Changing a nanobody against a heavy-metal-associated domain

The target was a heavy-metal-associated domain-containing protein from Actinomycetes.

Target sequence: MNEVSYKVSGMSCAHCADAITRSLNALPGIDAVAVDIATGTVRVSGSGSAEDIRAAVAEAGYEVVHA

Starting nanobody, numbered sequentially along its chain: QVQLQESGGGLEQPGGSLRLSCATSGVISDDWNFGWYRQAPGKQRELVATFLSDGRTNYADFVEGRFTISRDNAKNTVYLQMNGLRPEDTAVYYCHALRFDARRLTLLSYWGQGTQVTVSS

Backbone model:
Amino acid sequence: MNEVSYKVSGMSCAHCADAITRSLNALPGIDAVAVDIATGTVRVSGSGSAEDIRAAVAEAGYEVVHA
Amino acid sequence: QVQLQESGGGLEQPGGSLRLSCATSGVISDDWNFGWYRQAPGKQRELVATFLSDGRTNYADFVEGRFTISRDNAKNTVYLQMNGLRPEDTAVYYCHALRFDARRLTLLSYWGQGTQVTVSS
Repeated sequence: MNEVSYKVSGMSCAHCADAITRSLNALPGIDAVAVDIATGTVRVSGSGSAEDIRAAVAEAGYEVVHA
Repeated sequence: QVQLQESGGGLEQPGGSLRLSCATSGVISDDWNFGWYRQAPGKQRELVATFLSDGRTNYADFVEGRFTISRDNAKNTVYLQMNGLRPEDTAVYYCHALRFDARRLTLLSYWGQGTQVTVSS
């Protein structure tokens, strides 16, 4: 319930991961973010909804491609 | 896995001092960046201070030299010394830890649960 993984397209560098992390951290209820650049995976812990998380990733310039 | 626990908040008079502590569940290494943020009721969470992995510190303009962030690696603890407290400093204060592992290409971001600071008027 508290940790959900998202596959994110277009994330290929540390700057990309930082942008996504900053956007996610602006959401209420985020406890932890782990971004694995090699696999393009973002793990999020907390009470954030998938809709809000997907929107935050899009706001950073990237796209959630799996849930 | 890293867990952060803030402590040291409380009620103070204007002009008073508090020292906030952020205990980590692991060893603080050179790769970690730390920050203190605060959130007052009805406001967005805002940056107060950072302690970067290269030793640089940054402070929000509203700090005006009154707060100092520091770190004690032997105790796995990050501090925020708060002097000259004002009623507008009333907020929940959160510890934040950020690490980038270049070899594993992994960025990790963790938040504590917060500690309340209240400055009476």

The structures and effects on binding described here were computed predictions, plausible guesses rather than measurements.

The first mutant carried L107F, in the binder's CDR3 loop. L107 lay against target helix residues A17, D18 and T21, and formed a backbone hydrogen bond with target V35. The variant was dropped, with far worse predicted binding than the starting design. It had no reliable placement on the target, perhaps because a rigid ring fitted poorly between helix and strand.

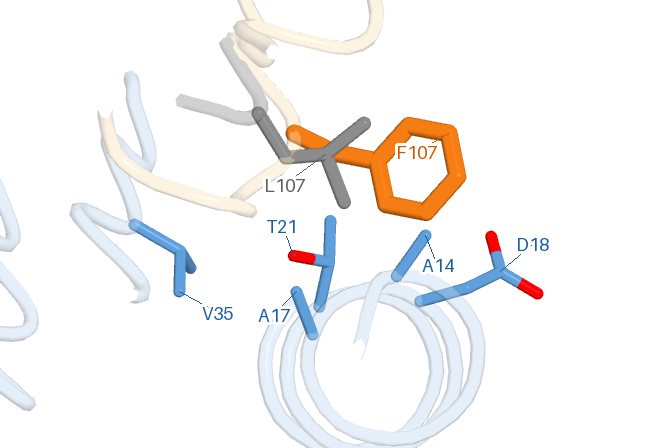
L107F laid onto the starting pose near target A17, D18, T21 and V35, with the old side chain gray, the new one orange and target residues blue. Throughout, dashed lines are the polar contacts of just the one model drawn; the text goes by what most predictions agree on, which may be fewer bonds.

The next mutant combined S29L in CDR1 with L108F in CDR3. S29 had no lasting contact with the target, while L108 rested on target strand residue A34. It seemed that the pair left predicted affinity higher, and both changes were carried forward. L29 stayed clear of the target and F108 still covered A34, while binder L105 gained contact with target A38 and binder T106 with target A34. A broad ring may have covered the small alanine more fully, although neither change was tested alone.

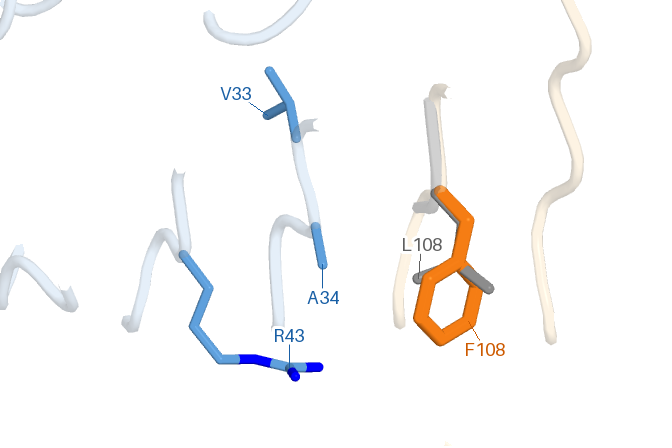
L108F beside target V33, A34 and R43.

S109L replaced a serine that hydrogen-bonded to target N25 and paired its backbone with target V33. When it was introduced into the best design so far, predicted binding was greatly weakened. No dependable pose emerged. Leucine is larger than serine and has no hydroxyl, so it probably crowded the site, lost the bond to N25, or both.

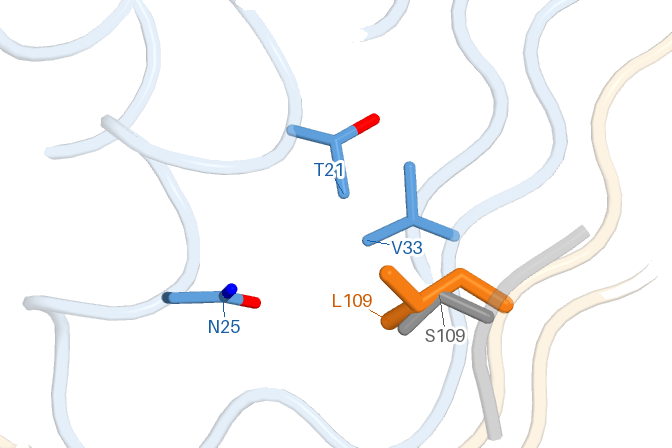
S109L among target T21, N25 and V33.

F100R and L105W were made together. Binder F100 sat against target A14 and I37, while binder L105 touched target A38 and shared a backbone hydrogen bond with target I37. For the binder carrying both, predicted association was strongly disfavored relative to the best design so far. Its position on the target was uncertain. A charge on a nonpolar patch or the bulk of tryptophan could each have been responsible.

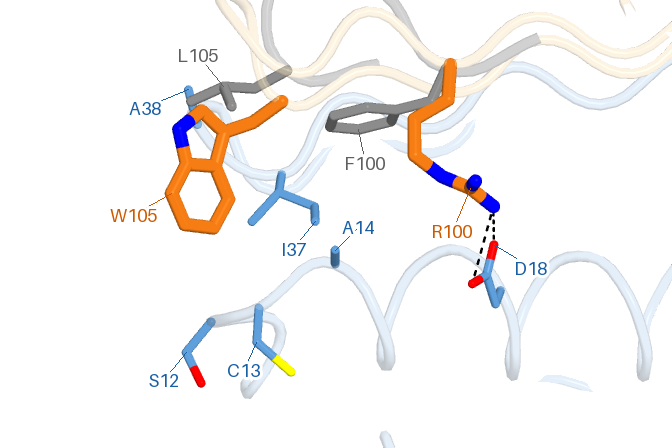
F100R and L105W near target A14, D18, I37 and A38.

L107Y changed the leucine that touched target A17, D18 and T21 and bonded to the backbone of target V35. Against the target, it made for a much worse binder in the prediction, with no credible pose. Tyrosine adds a hydroxyl to the ring of phenylalanine, and their shared failure pointed to the ring itself as the problem.

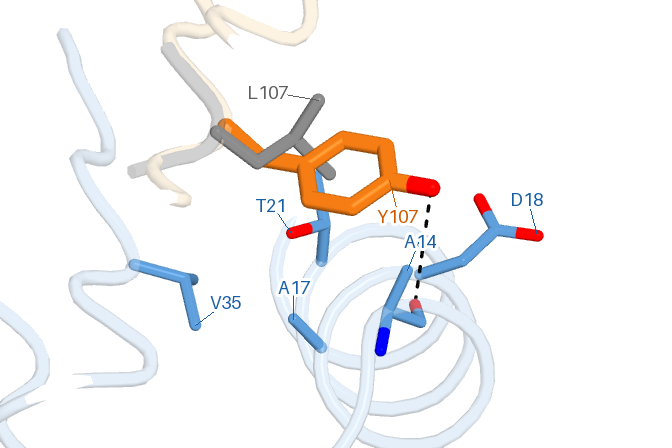
L107Y beside target A17, D18, T21 and V35.

R104D reversed the charge of a CDR3 residue that only grazed target D36. This mutant was expected to bind far less tightly than the best design so far, and it found no settled position. So light a contact did not explain the loss, but charges act over a distance, and the new aspartate may have been repelled by D36 where arginine had been attracted.

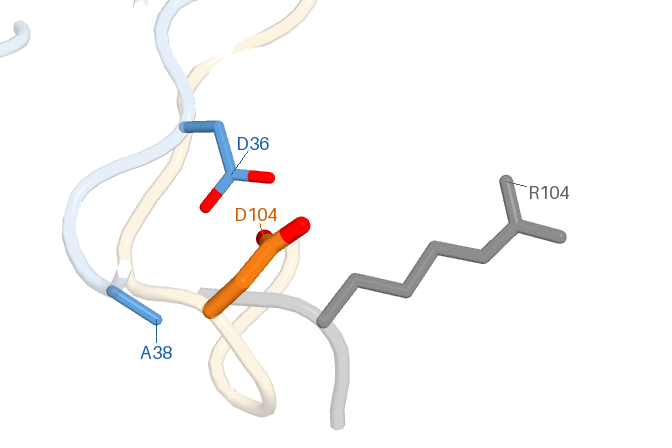
R104D laid onto the earlier design's pose, near target D36 and A38.

L107F was then made in the background containing L29 and F108, where L107 still met target A17, D18, T21 and V35. The variant was dropped, its predicted binding far worse than that of the best design so far. This time there was a pose to inspect. F107 kept the backbone bond to V35 and the contacts with A17 and D18, but reached target A14 instead of T21, and binder L105 gained contact with target I37. These shifts did not account for so large a loss, though the ring may have sat awkwardly against the helix.

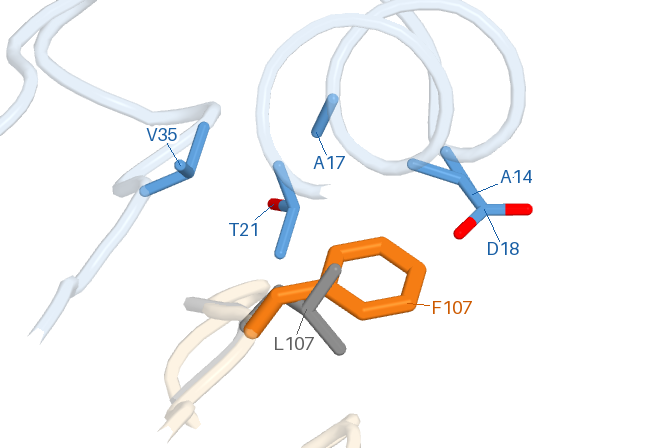
L107F with target A14, A17, D18, T21 and V35.

The next mutant paired T106M with S109H. Binder T106 lay along target strand residues A34, V35 and D36, and binder S109 bonded to target N25 and V33. Together the changes appeared to leave predicted affinity much lower, and the complex could not be modelled with confidence. Histidine can form hydrogen bonds but needs more room than serine. Methionine could also have contributed, since it lacks the branch near the backbone that suits threonine to a strand.

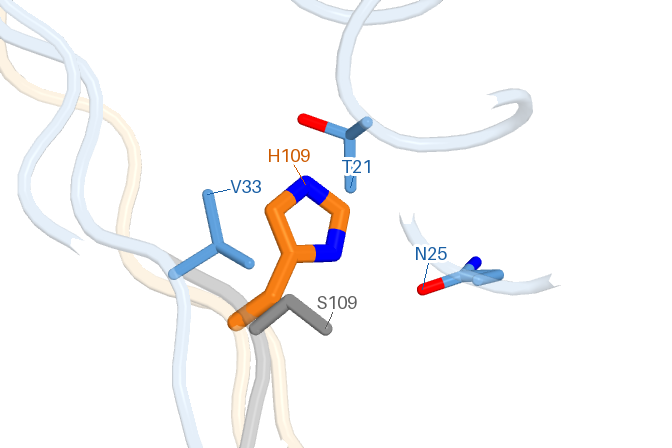
S109H beside target T21, N25 and V33.

L105I and L107K changed two binder leucines, the first in contact with target I37 and A38, the second with target A17, D18, T21 and V35. With both introduced into the best design so far, predicted binding was severely weakened, and no convincing pose remained. Lysine might have paired with D18, but it may instead have been partly buried, which is costly for a charge. The effect of isoleucine could not be separated out.

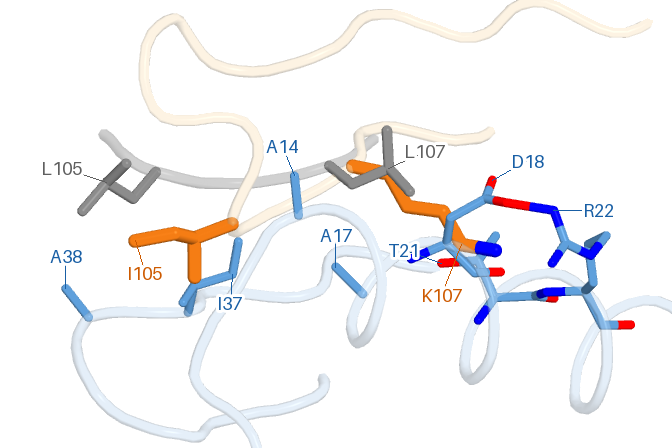
L105I and L107K laid onto the earlier design's pose, near target A17, D18, T21, I37 and A38.

T106L came with S109G, replacing the threonine along target A34, V35 and D36 and the serine bonded to target N25 and V33. For this mutant, predicted association was heavily disfavored compared with the best design so far. It had no well-defined placement. Glycine could not have crowded the site, but it removed the hydroxyl and would have loosened the backbone. Leucine at 106 may have shared the blame.

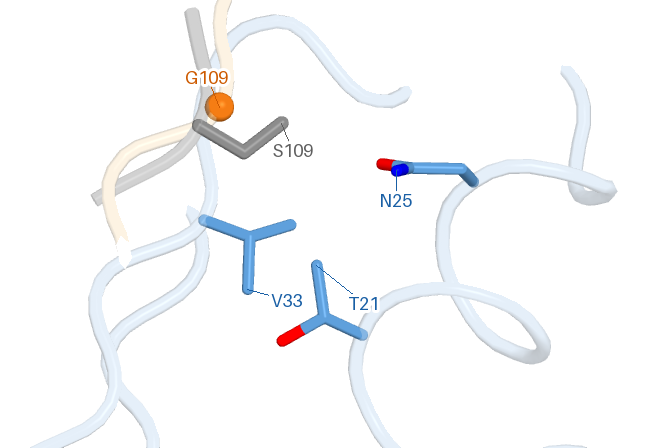
S109G near target T21, N25 and V33.

L105N put a small polar residue in place of the leucine that touched target A38 and bonded to the backbone of target I37. It made for a better binder in the prediction and was carried forward. N105 kept the backbone bond and leaned on I37 rather than A38, while binder F100 lost contact with target A14. The contacts offered no clear reason for the gain, but they suggested that this position did not need a large hydrophobic side chain.

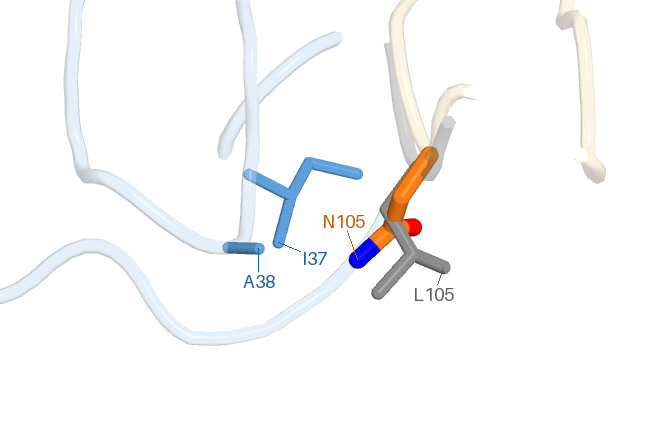
L105N beside target I37 and A38.

T106Y placed an aromatic ring where threonine had run along target A34, V35 and D36. The mutant was expected to bind much less tightly than the best design so far, and no trustworthy pose was found. Because the change was made alone, it implicated position 106 directly. Tyrosine may have been too large to lie neatly against the strand.

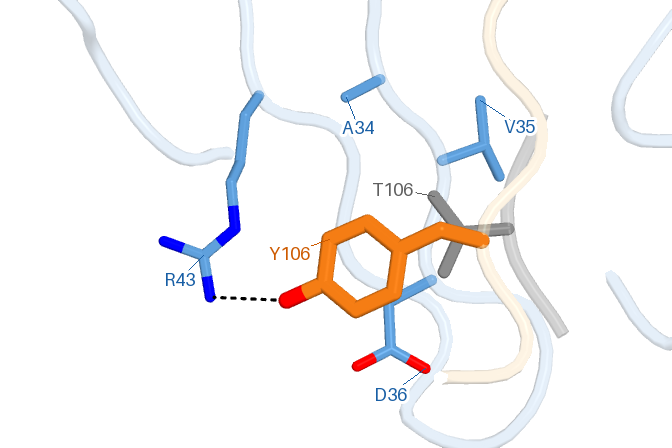
T106Y near target A34, V35, D36 and R43.

T106I changed the same threonine, with its contacts to target A34, V35 and D36, to isoleucine. This variant was a keeper, predicted to bind better, and became the best design so far. I106 touched only D36, and binder L107 lost contact with target T21, so added contacts were not the explanation. Isoleucine, like threonine, branches at the beta carbon, which favors an extended backbone. It may have held the strand shape while shedding a hydroxyl that contributed little.

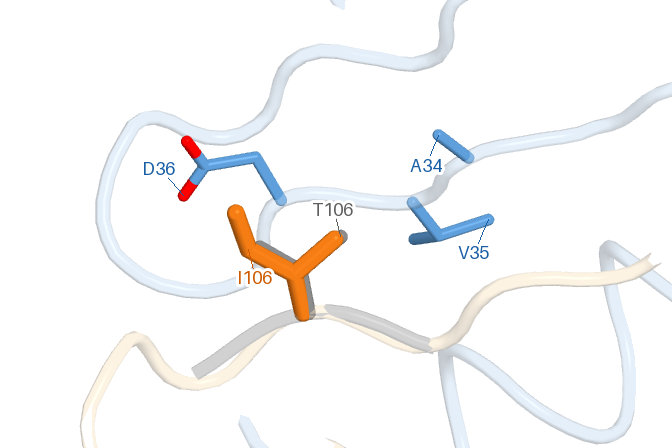
T106I alongside target A34, V35 and D36.

T57R changed a CDR2 residue that made no persistent contact with the target. It seemed to leave predicted affinity about where it was, and it was not kept. R57 also stayed away from the target, so its charge presumably had little to act on.

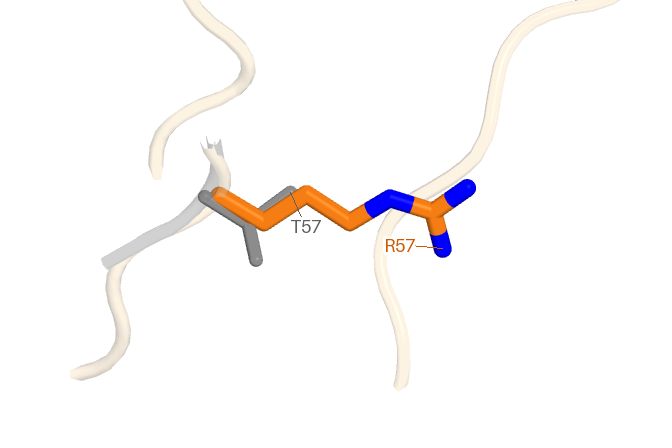
T57R, with no target residue close enough to be drawn.

I106F and L107F introduced neighboring rings. Binder I106 touched target D36, while binder L107 touched target A17 and D18 and bonded to the backbone of target V35. When both entered the best design so far, predicted binding was greatly weakened, and the pose became unreliable. This agreed with the earlier aromatic changes at each position, although F107 alone might have been enough.

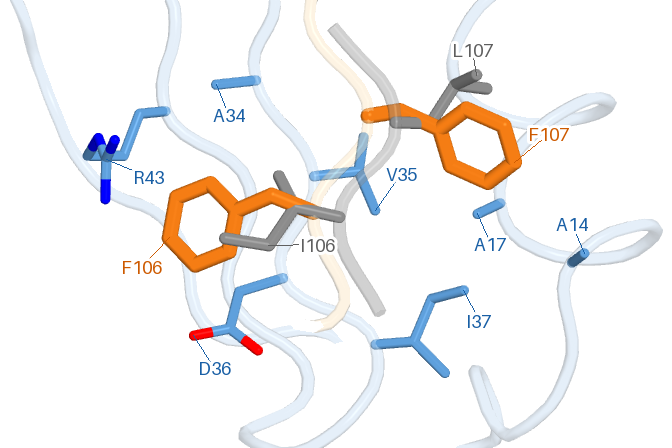
I106F and L107F near target A14, A17, A34, V35 and D36.

L107F was also paired with S109M, replacing the leucine against target A17 and D18 and the serine bonded to target N25 and V33. For the binder carrying this pair, predicted association was far less favorable than for the best design so far. No secure pose was obtained. Methionine offered no hydroxyl for N25, but with F107 present the mutant said little about methionine itself.

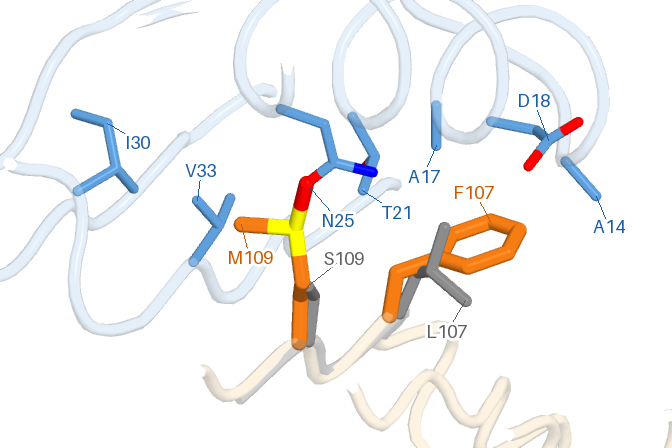
L107F and S109M near target A17, D18, T21, N25 and V33.

L107S and S109R shrank the residue facing target A17 and D18 and enlarged the one bonded to target N25 and V33. They made for a far worse binder in the prediction, without a dependable placement. Serine would have left much of the leucine's space empty, and arginine may not have fitted beside N25. Either could have unsettled the backbone pairing.

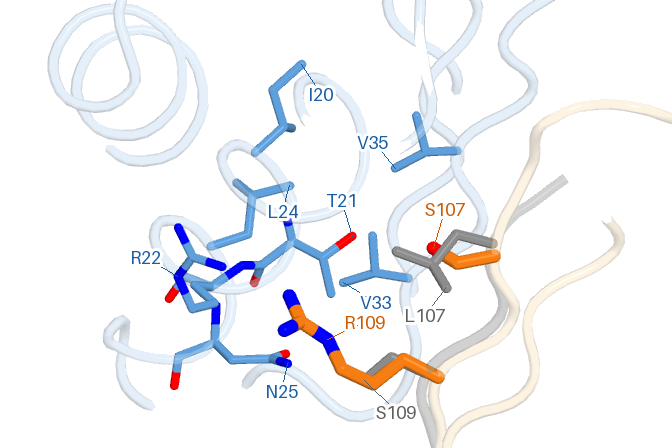
L107S and S109R laid onto the earlier design's pose, near target T21, N25, V33 and V35.

N105P was combined with L107M. Binder N105 touched target I37 and bonded to its backbone, while binder L107 touched target A17 and D18 and bonded to the backbone of target V35. The mutant was expected to bind more tightly than the best design so far, and both changes were carried forward. P105 and M107 kept all of these contacts. Proline has no backbone NH, so its bond to I37 must have used its carbonyl oxygen. Flexible methionine may have followed the helix surface where rings could not, and proline may have stiffened the loop, but neither was introduced alone.

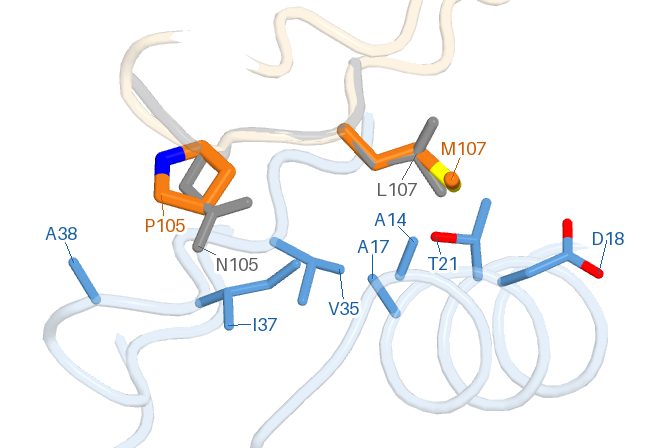
N105P and L107M with target A17, D18, V35 and I37.

P105L restored the original leucine in place of the proline that touched target I37 and bonded to its backbone. The variant brought no real gain or loss in predicted binding, so proline stayed. L105 made the same contacts. This suggested that proline's rigidity was not essential, and that M107 suited the site with either residue at 105.

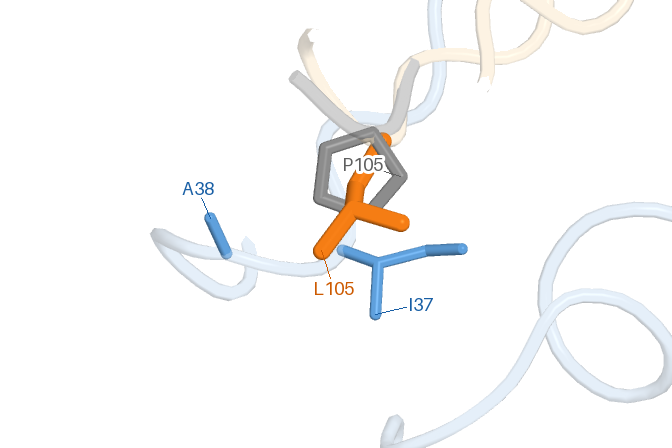
P105L beside target I37 and A38.

The best design overall was the mutant made with N105P and L107M. It differed from the start by S29L, L105P, T106I, L107M and L108F, had a confidently modelled interface, and was predicted to bind far better.

Final sequence: QVQLQESGGGLEQPGGSLRLSCATSGVILDDWNFGWYRQAPGKQRELVATFLSDGRTNYADFVEGRFTISRDNAKNTVYLQMNGLRPEDTAVYYCHALRFDARRPIMFSYWGQGTQVTVSS

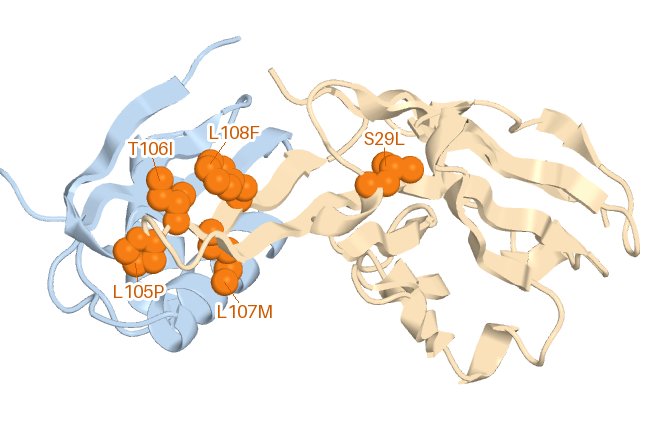
The whole final complex, with the target pale blue, the binder pale orange and the side chains that differ from the start as orange spheres.

The predictions favored a binder that ran its CDR3 along the target's strand, with backbone hydrogen bonds from binder positions 105, 107, 109 and 111 to target I37, V35, V33 and D31. At one end, binder F100 covered target A14 and I37. At the other, binder Y110 rested on target A32, framework W111 lay against target D31 and N25, and target N25 formed hydrogen bonds with binder S109, W111 and, through its backbone, R45. Of these, R45, Y110 and W111 were never varied, and F100 only in a pair.

Along the strand, the predictions favored a flexible, nonpolar leucine or methionine at 107 against the target helix, a small serine at 109 beside target N25, and a beta-branched residue at 106, with isoleucine ahead of threonine. Phenylalanine at 108 was compatible with target A34, though its benefit was not separated from that of S29L. Position 105 was more tolerant, accepting leucine, asparagine and proline with the backbone bond intact. The clearest things to avoid were aromatic rings at 106 or 107, leucine at 109, and a negative charge in place of R104 near target D36. Every other replacement of S109 also fared badly, though always alongside a second change.